The binder covers a patch of a bacterial DUF1788 domain-containing protein made up of a strand, the helices beside it and neighboring loops. The binder is a nanobody, numbered sequentially along its chain rather than by an antibody scheme.

Target sequence: MSDSLSERLAEVLPRITSEAFLSSQGIGNEIACYIFDYPASKELRVREHIEVLLENFSRYHKDKSVLHLDLLDVVVTYLKKRGLFDKTLKMESTKGGAAVLRALKGPLSAEKLRDFIATEYEPTNYDLLLLSGVGSVWPMLRAHSLLNCLHTVVEKTPLVMFYPGSFDGTTLRLFGRITTASRPGTKHYYRAFILVPRGNQP

Starting nanobody: DVQLVESGGGVVQPGGSLRLSCVASGYSVSRLITGWYRQAPGKEREKVAHITRKGRTDYADSAKGRFTISRDESKNTVYLQMNSLRPEDTAAYYCRARDGLRSKVYWGQGTLVTVSS

Predicted structure:
């Protein structure tokens, strides 16, 4: 019959277009981040659904101002503007991916990318932010590190993140195994919520 | 199919005024963030002003108090009213619109403003 991913995907649009959702804000200095987790093996199906969401916003929710950021596209745009993109391609072809990761640790810090996002995309001008491409930029960019510093440039705009892994309400596990949860006592500037629960699971 | 066409540039004396127009086709200006940028010879293109979908405006420090951005949805047009013009305002002025859904940016071809001293 229908699979649970397809049923969960169908719930995304009604939830993110509701007045209650769009009027929601972070608490204090935090942004509200709503996680749609999914098995990484289903990446193509989720990407196809994101296109359906974008088309629905374009045609049927014209009163909503939405910013969609695919993190790989953001990184590529950033590297091009820094004059680093061609160098990165050449390094990958001659020295491999590990060399690229080492070389990009400084240029791709979460803070530098936050500042770039503020300047290039101006996210405070939108009612809703959608983030995708989390798996495509790992480990060059860790999504939770970026989310933790985005509060200064996103303010109170609700944010939906499509996450290839699992989120149980407390811990994010990229690809189902790579923990990105903060330690107790570590200050967060975002609070994560489950967007569409996985059926009747606790 | 999406185009932005600027008009209203010209030559003016210091202290004068001009109104630039940016007519859009292929989409509604009310659903986009629209703005004006300028590029003087030998300089990088810089933001002058923008207007959001909900009508909030923002201005570069160099434009505050002298320039006003506005929008007329019935004509699908965004305006930049420029008053108290100075020689340093001489530049090509470009209309820019962003569609956040696709992270796509549209530029016009530009209109030249010359303020002769």
């Amino acid at each position: 019959m229908s699979d649970s991913l397809s049923e969960r995907l169908a719930e995304v649009l009604p939830r993110i277009t509701s007045e209650a959702f769009l009027s929601s804000q972070g608490i204090g200095n935090e942004i509200a981040c709503y996680i749609f987790d999914y098995p990484a093996s289903k990446e193509l199906r989720v990407r196809e659904h994101i296109e359906v969401l974008l088309e629905n916003f374009s045609r049927y929710h014209k009163d909503k101002s939405v910013l969609h950021l695919d993190l790989l596209d953001v990184v590529v745009t950033y590297l091009k503007k820094r004059g680093l993109f061609d160098k990165t391609l050449k390094m990958e072809s001659t020295k491999g991916g590990a060399a690229v990761l080492r070389a990009l640790k400084g240029p791709l810090s979460a803070e530098k990318l936050r500042d770039f996002i503020a300047t290039e995309y101006e996210p405070t001008n939108y009612d809703l932010l959608l983030l995708s491409g989390v798996g495509s930029v790992w480990p060059m960019l860790r999504a939770h590190s970026l989310l933790n510093c985005l509060h200064t440039v996103v303010e109170k705009t609700p944010l939906v993140m499509f996450y290839p892994g699992s989120f149980d309400g407390t811990t994010l596990r990229l690809f189902g195994r790579i923990t990105t949860a903060s330690r107790p006592g570590t200050k967060h500037y975002y609070r994560a919520f489950i967007l569409v629960p996985r059926g009747n699971q606790p | 199919d999406v185009q932005l066409v600027e008009s209203g540039g010209g030559v003016v004396q210091p202290g004068g005024s001009l109104r630039l127009s940016c007519v859009a086709s292929g989409y509604s200006v009310s659903r986009l963030i629209t703005g004006w940028y300028r590029q003087a010879p030998g300089k990088e293109r810089e933001k002058v002003a923008h207007i959001t979908r909900k009508g909030r405006t923002d201005y570069a420090d160099s434009a505050k108090g002298r320039f006003t951005i506005s929008r007329d949805e019935s004509k699908n047009t965004v305006y930049l009213q420029m008053n108290s013009l100075r020689p340093e305002d001489t530049a090509a002025y470009y209309c820019r619109a962003r569609d956040g859904l696709r992270s796509k940016v549209y530029w016009g071809q530009g209109t030249l403003v010359t303020v002769s001293s």

All structures and binding changes here are computed predictions, not experimental observations. Swaps are always in the binder, and each step is compared with the working design, the best so far.

## Position 53

What does R to T at position 53 do? This CDR2 arginine forms a salt bridge with target D127, hydrogen-bonds to the D63 backbone and rests on S65. The variant is a better predicted binder and becomes the working design. Threonine only grazes target S65 and N125, so the contacts do not explain the gain.

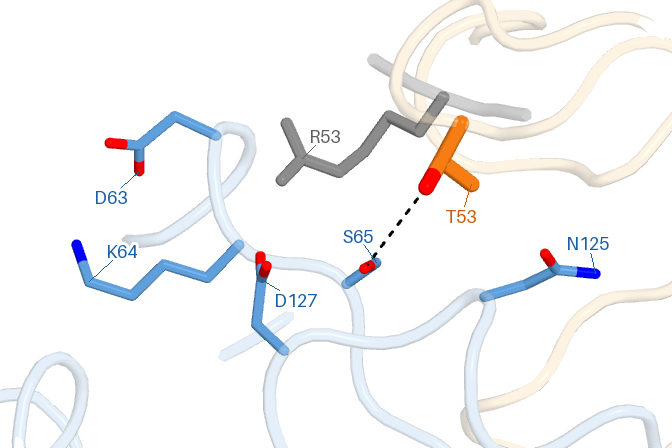
R to T at position 53 near target D63, S65 and D127, with the old side chain gray, the new one orange and target residues blue. Each close-up shows one of several predicted models, with close polar atoms joined by dashes; the description keeps to bonds found in a majority of the models.

## Position 54

How does K to Y at position 54 fare? The CDR2 lysine pairs with target D127. The swap is predicted to be highly damaging, and no reliable binding arrangement emerges. Tyrosine probably cannot replace a positive charge beside this aspartate.

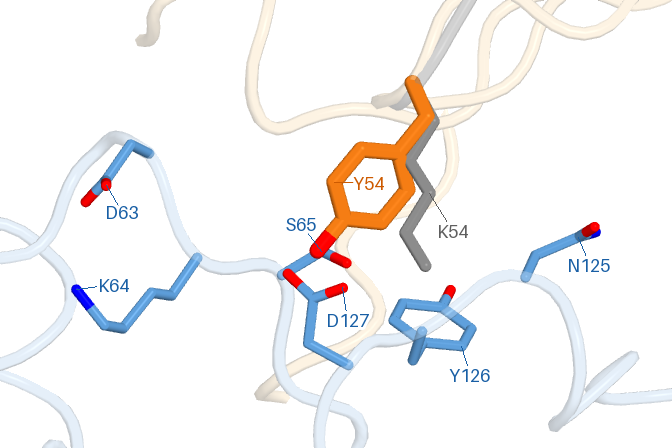
K to Y at position 54, overlaid on the earlier pose near target D63 and D127.

## Positions 33, 52, 56 and 101

What follows from I to F at position 33, T to F at 52, R to Y at 56 and L to F at 101? The first three contact target N125, with I33 also touching Y126, while L101 lies against target L54, F57, S58 and V66. The result is a far poorer predicted binder that cannot be placed with confidence. The rings may crowd the interface, though none can be singled out.

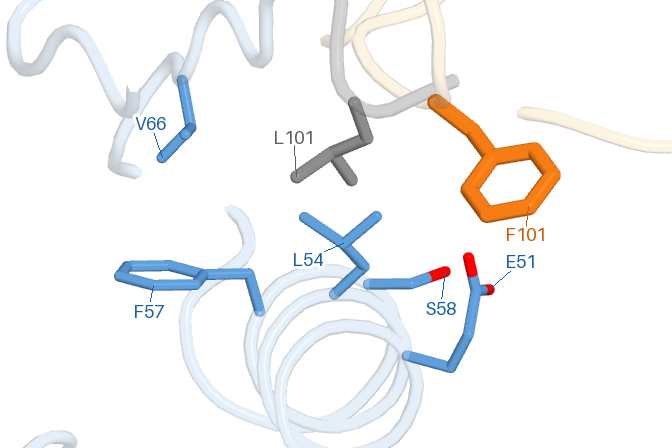
L to F at position 101, overlaid on the earlier pose near target L54, F57 and V66.

## Positions 53 and 103

What about T to V at position 53 with S to N at 103? T53 scarcely reaches the target, and S103 in CDR3 hydrogen-bonds to the target's H68 backbone. The pair is predicted to be beneficial and is carried forward. V53 settles against target S65, and N103 against Y121. Binder H50 gains a hydrogen bond to target N125, while binder R31 loses one to the F57 backbone. Closer packing at either site may account for the gain.

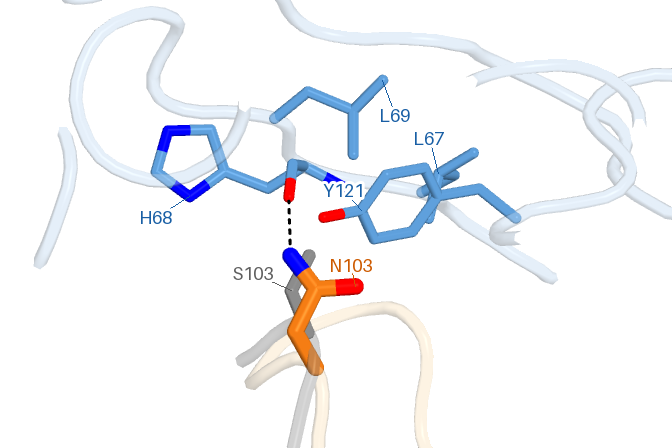
S to N at position 103 beside target H68 and Y121.

## Positions 33, 50, 96 and 102

How does the binder take I to F at position 33, H to K at 50, R to L at 96 and R to E at 102? I33 and H50 meet target N125, R96 brushes E120, and R102 forms salt bridges with E51 and E55. The set is predicted to be severely deleterious, leaving the binding geometry uncertain. Charge repulsion at 102 and bulk at 33 are both plausible causes.

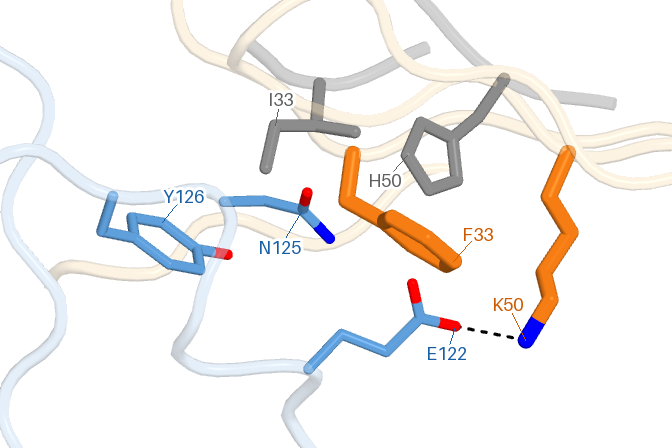
I to F at position 33 and H to K at 50, near target E122, N125 and Y126.

## Positions 33, 53, 54 and 102

What comes of I to V at position 33, V to I at 53, K to R at 54 and R to E at 102? On the target, I33 touches N125 and Y126, V53 touches S65, K54 bonds to the D63 backbone, and R102 pairs with E51 and E55. This variant is a much poorer predicted binder. V33 keeps the same partners, I53 also reaches D63, and R54 pairs with D127 close to the like-charged K64. E102 has no lasting contact, making the charge reversal the likeliest cause, despite new target contacts from binder Y37, H50 and R96.

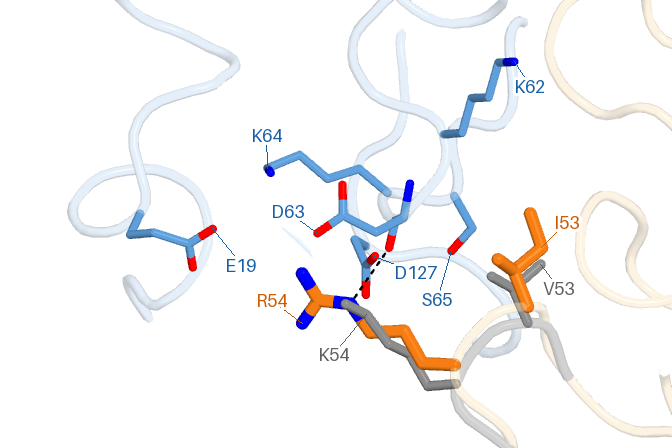
K to R at position 54 and V to I at 53, near target D63, S65 and D127.

## Positions 52 and 103

What is the effect of T to Q at position 52 and N to L at 103? T52 sits against target N125, and N103 against Y121. Together the swaps are predicted to be damaging. Q52 adds a hydrogen bond to N125 and L103 extends to target L69, but binder H50 loses its bond to N125 and binder R98 its salt bridge with E120. The new contacts may simply displace useful ones.

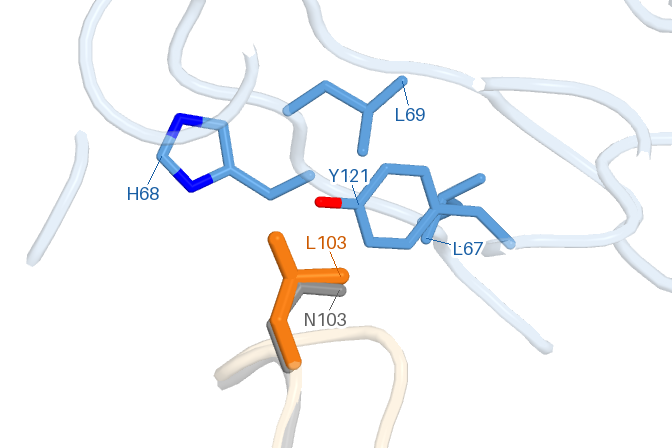
N to L at position 103 beside target L69 and Y121.

## Positions 33 and 100 to 102

Where do I to P at position 33, G to A at 100, L to D at 101 and R to Y at 102 lead? I33 touches target N125 and Y126. In CDR3, G100 and L101 make backbone hydrogen bonds to target H68 and V66, and R102 pairs with E51 and E55. A much poorer predicted binder results, with no dependable pose. Possible causes include an aspartate facing nonpolar residues and the lost positive charge.

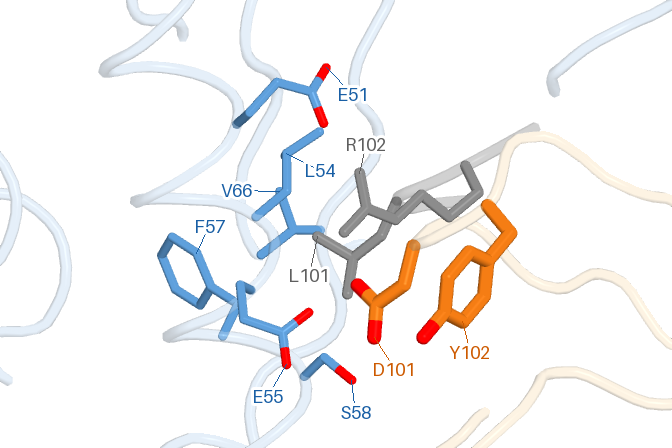
L to D at position 101 and R to Y at 102, overlaid on the earlier pose near target L54, E55 and V66.

## Position 52

Does T to V at position 52 matter? The threonine packs against target N125. The swap is predicted to be advantageous and joins the working design. Valine keeps that contact, and binder K54 now leans on target D127, though binder R98 loses its salt bridge with E120. Since valine is threonine's shape with a methyl for the hydroxyl, the site seems to prefer a compact nonpolar group.

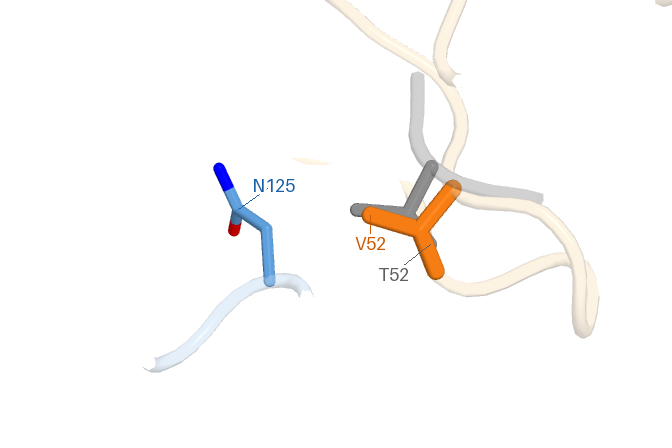
T to V at position 52 beside target N125.

## Positions 30 and 100

What happens with S to T at position 30 and G to S at 100? S30 in CDR1 has no stable target contact, whereas G100 bonds to the target's H68 backbone. The pair is predicted to be strongly deleterious, and the binder's placement becomes uncertain. Glycine may allow a close approach to the strand that a side chain hinders, although position 30 could contribute.

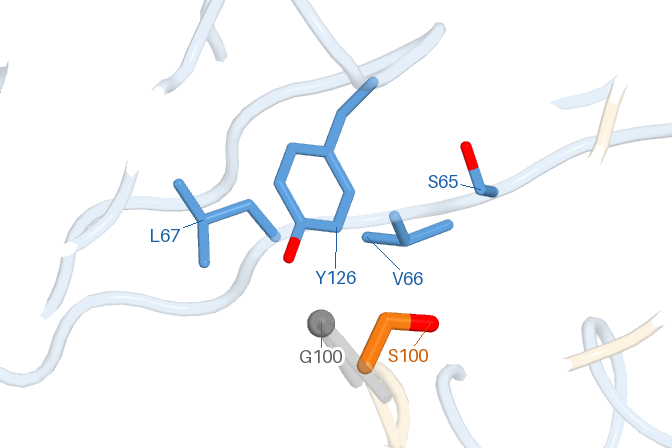
G to S at position 100 near target V66, L67 and Y126.

## Positions 33, 54, 57 and 101

How do I to V at position 33, K to R at 54, T to I at 57 and L to A at 101 work together? I33 touches target N125 and Y126, K54 meets D63 and D127, T57 makes no steady contact, and L101 spans target L54, F57, S58 and V66. The combination is a better predicted binder and becomes the working design.

V33 keeps its partners, I57 stays clear of the target, and R54 forms salt bridges with target E19 and D127. A101 retains target L54 and the backbone bond to V66. Binder R102 lets go of target E51 and L54, and binder N103 of the H68 backbone. No single swap can be credited, but the leucine's broad packing appears dispensable.

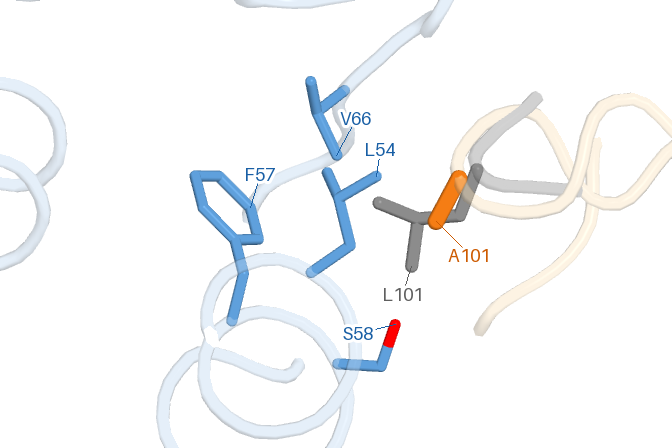
L to A at position 101 beside target L54, F57, S58 and V66.

## Position 33

What does V to F at position 33 do by itself? This CDR1 valine rests on target N125 and Y126. The swap is predicted to be very damaging and yields no trustworthy pose. A site that accommodates valine or isoleucine probably lacks room for a ring, which could also explain the earlier combinations containing F33.

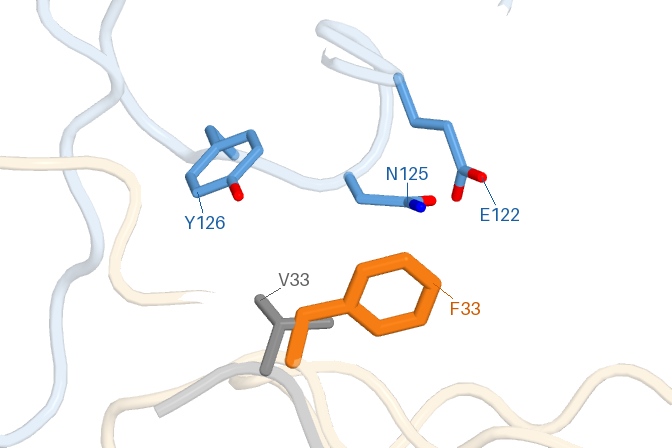
V to F at position 33 near target N125 and Y126.

## Positions 52, 54, 58 and 105

What results from V to T at position 52, R to K at 54, D to E at 58 and V to D at 105? V52 packs against target N125, R54 pairs with E19 and D127, D58 grazes N125, and V105 has no lasting contact. The variant is a poorer predicted binder. K54 keeps D127 but loses E19, and binder R98 loses its bond to the target's E120 backbone. The swapped residues otherwise keep similar contacts. Undoing the favorable valine at 52 is probably part of the cost.

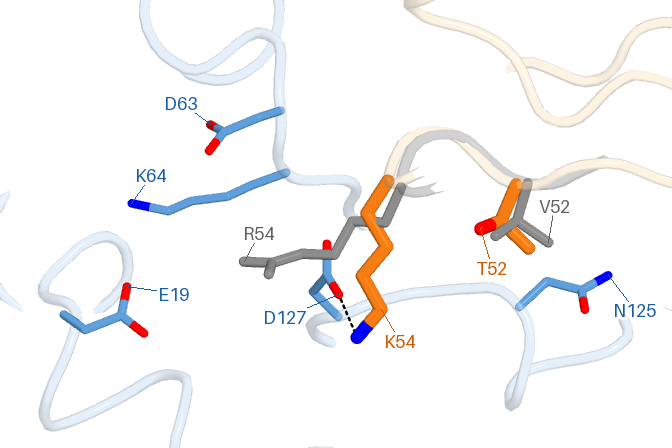
R to K at position 54 and V to T at 52, near target E19, N125 and D127.

## Positions 53, 56, 101 and 103

What about V to W at position 53, R to D at 56, A to L at 101 and N to V at 103? On the target, V53 touches D63 and S65, R56 hydrogen-bonds to N125 and the T124 backbone, A101 meets L54 and V66, and N103 touches Y121. These swaps are predicted to be highly deleterious, with no convincing placement. Tryptophan may be too bulky, and aspartate cannot donate arginine's hydrogen bonds.

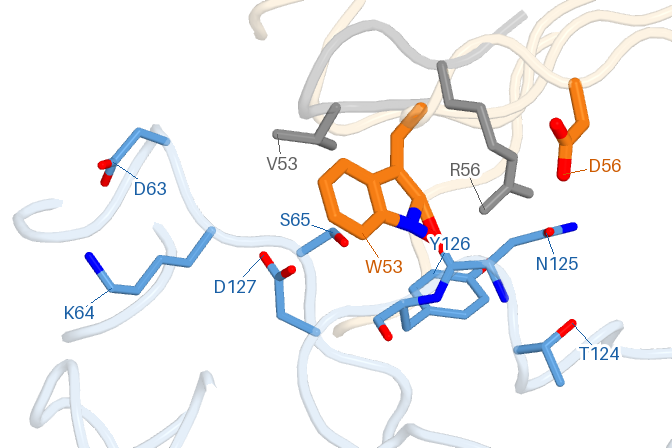
V to W at position 53 and R to D at 56, near target D63, S65, T124 and N125.

## Positions 56 and 98

How does R to G at both positions 56 and 98 turn out? R56 bonds to target T124 and N125, while R98 in CDR3 bonds to the E120 backbone and lies on Y121. Removing both side chains is predicted to be damaging. G56 loses contact and G98 only skims target Y126. New hydrogen bonds from binder Y37 to target E122 and from binder R96 to E120 apparently do not compensate.

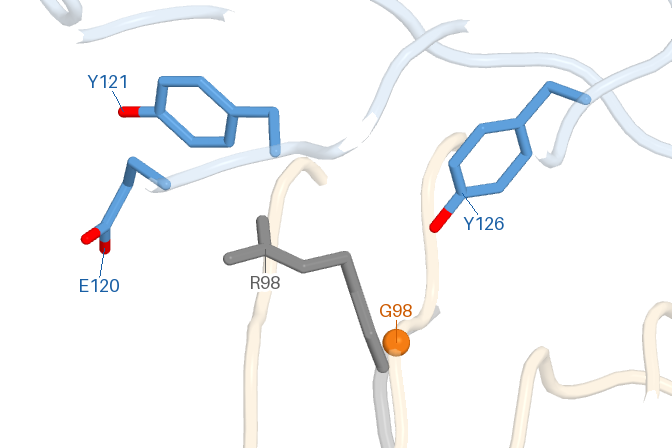
R to G at position 98 near target E120, Y121 and Y126.

## Positions 52 and 98

What do V to A at position 52 and R to I at 98 bring? V52 touches target N125, and R98 engages E120 and Y121. The outcome is a far poorer predicted binder whose pose is unresolved. Alanine offers less packing and isoleucine has no side-chain hydrogen-bond donor, so either could be responsible.

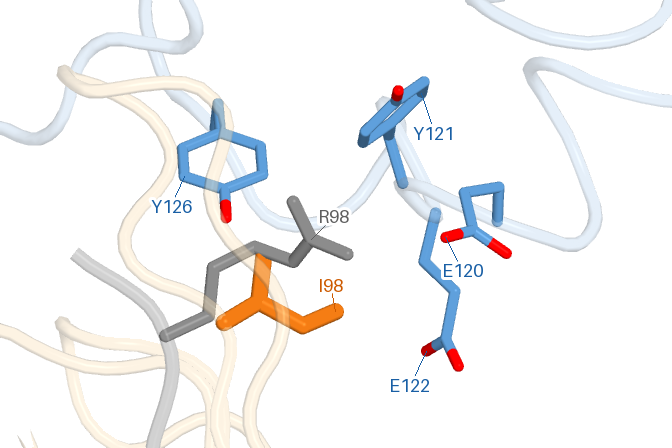
R to I at position 98 near target E120 and Y121.

## Position 54 again

What does R to K at position 54 do alone? The arginine forms salt bridges with target E19 and D127. The swap is predicted to be neutral, and the working design keeps arginine. Lysine lies against D127 and hydrogen-bonds to the D63 backbone, suggesting that either basic residue serves and the E19 bridge is optional.

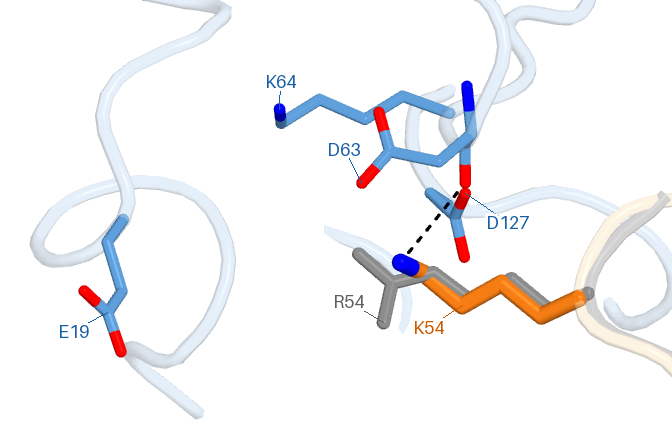
R to K at position 54 near target E19, D63 and D127.

## Positions 53 and 100

How do V to Q at position 53 and G to L at 100 fare? V53 packs against target D63 and S65, and G100 bonds to the H68 backbone. The pair is predicted to be severely damaging, and no credible complex emerges. Every replacement of G100 accompanies a large predicted loss, which suggests a need for glycine, though none is tested alone.

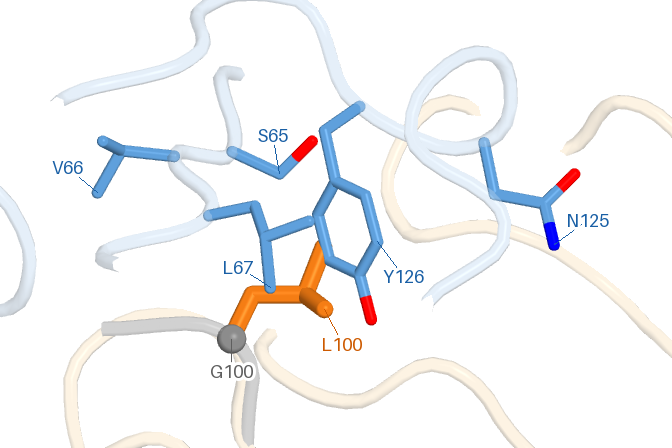
G to L at position 100, overlaid on the earlier pose near target V66, L67 and Y126.

## The resulting design

The best design overall is a far better predicted binder than the start, with a confidently modelled interface. It carries V33, V52, V53, R54, I57, A101 and N103.

Final nanobody: DVQLVESGGGVVQPGGSLRLSCVASGYSVSRLVTGWYRQAPGKEREKVAHIVVRGRIDYADSAKGRFTISRDESKNTVYLQMNSLRPEDTAAYYCRARDGARNKVYWGQGTLVTVSS

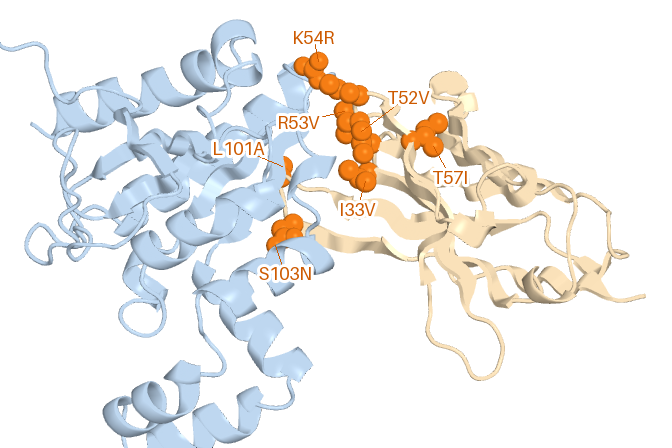
The final complex, with the target pale blue, the binder pale orange and side chains that differ from the start as orange spheres.

## What the target wants

Around target N125 and Y126, the predictions favor compact nonpolar side chains at binder positions 33 and 52, alongside hydrogen bonds from binder H50 and R56. Valine suits position 53 against target D63 and S65, and position 54 takes arginine or lysine facing D127.

Along the target strand, the favored designs keep backbone bonds from binder G100 and A101 to H68 and V66, with binder R98 and N103 against Y121. Binder K47 and R102 supply positive charge for target E122 and E55.

The clearest things to avoid are phenylalanine at 33 and tyrosine at 54. On the weaker evidence of combined swaps, the predictions also disfavor any side chain at 100, an acid at 102, and the loss of arginine at 56 or 98.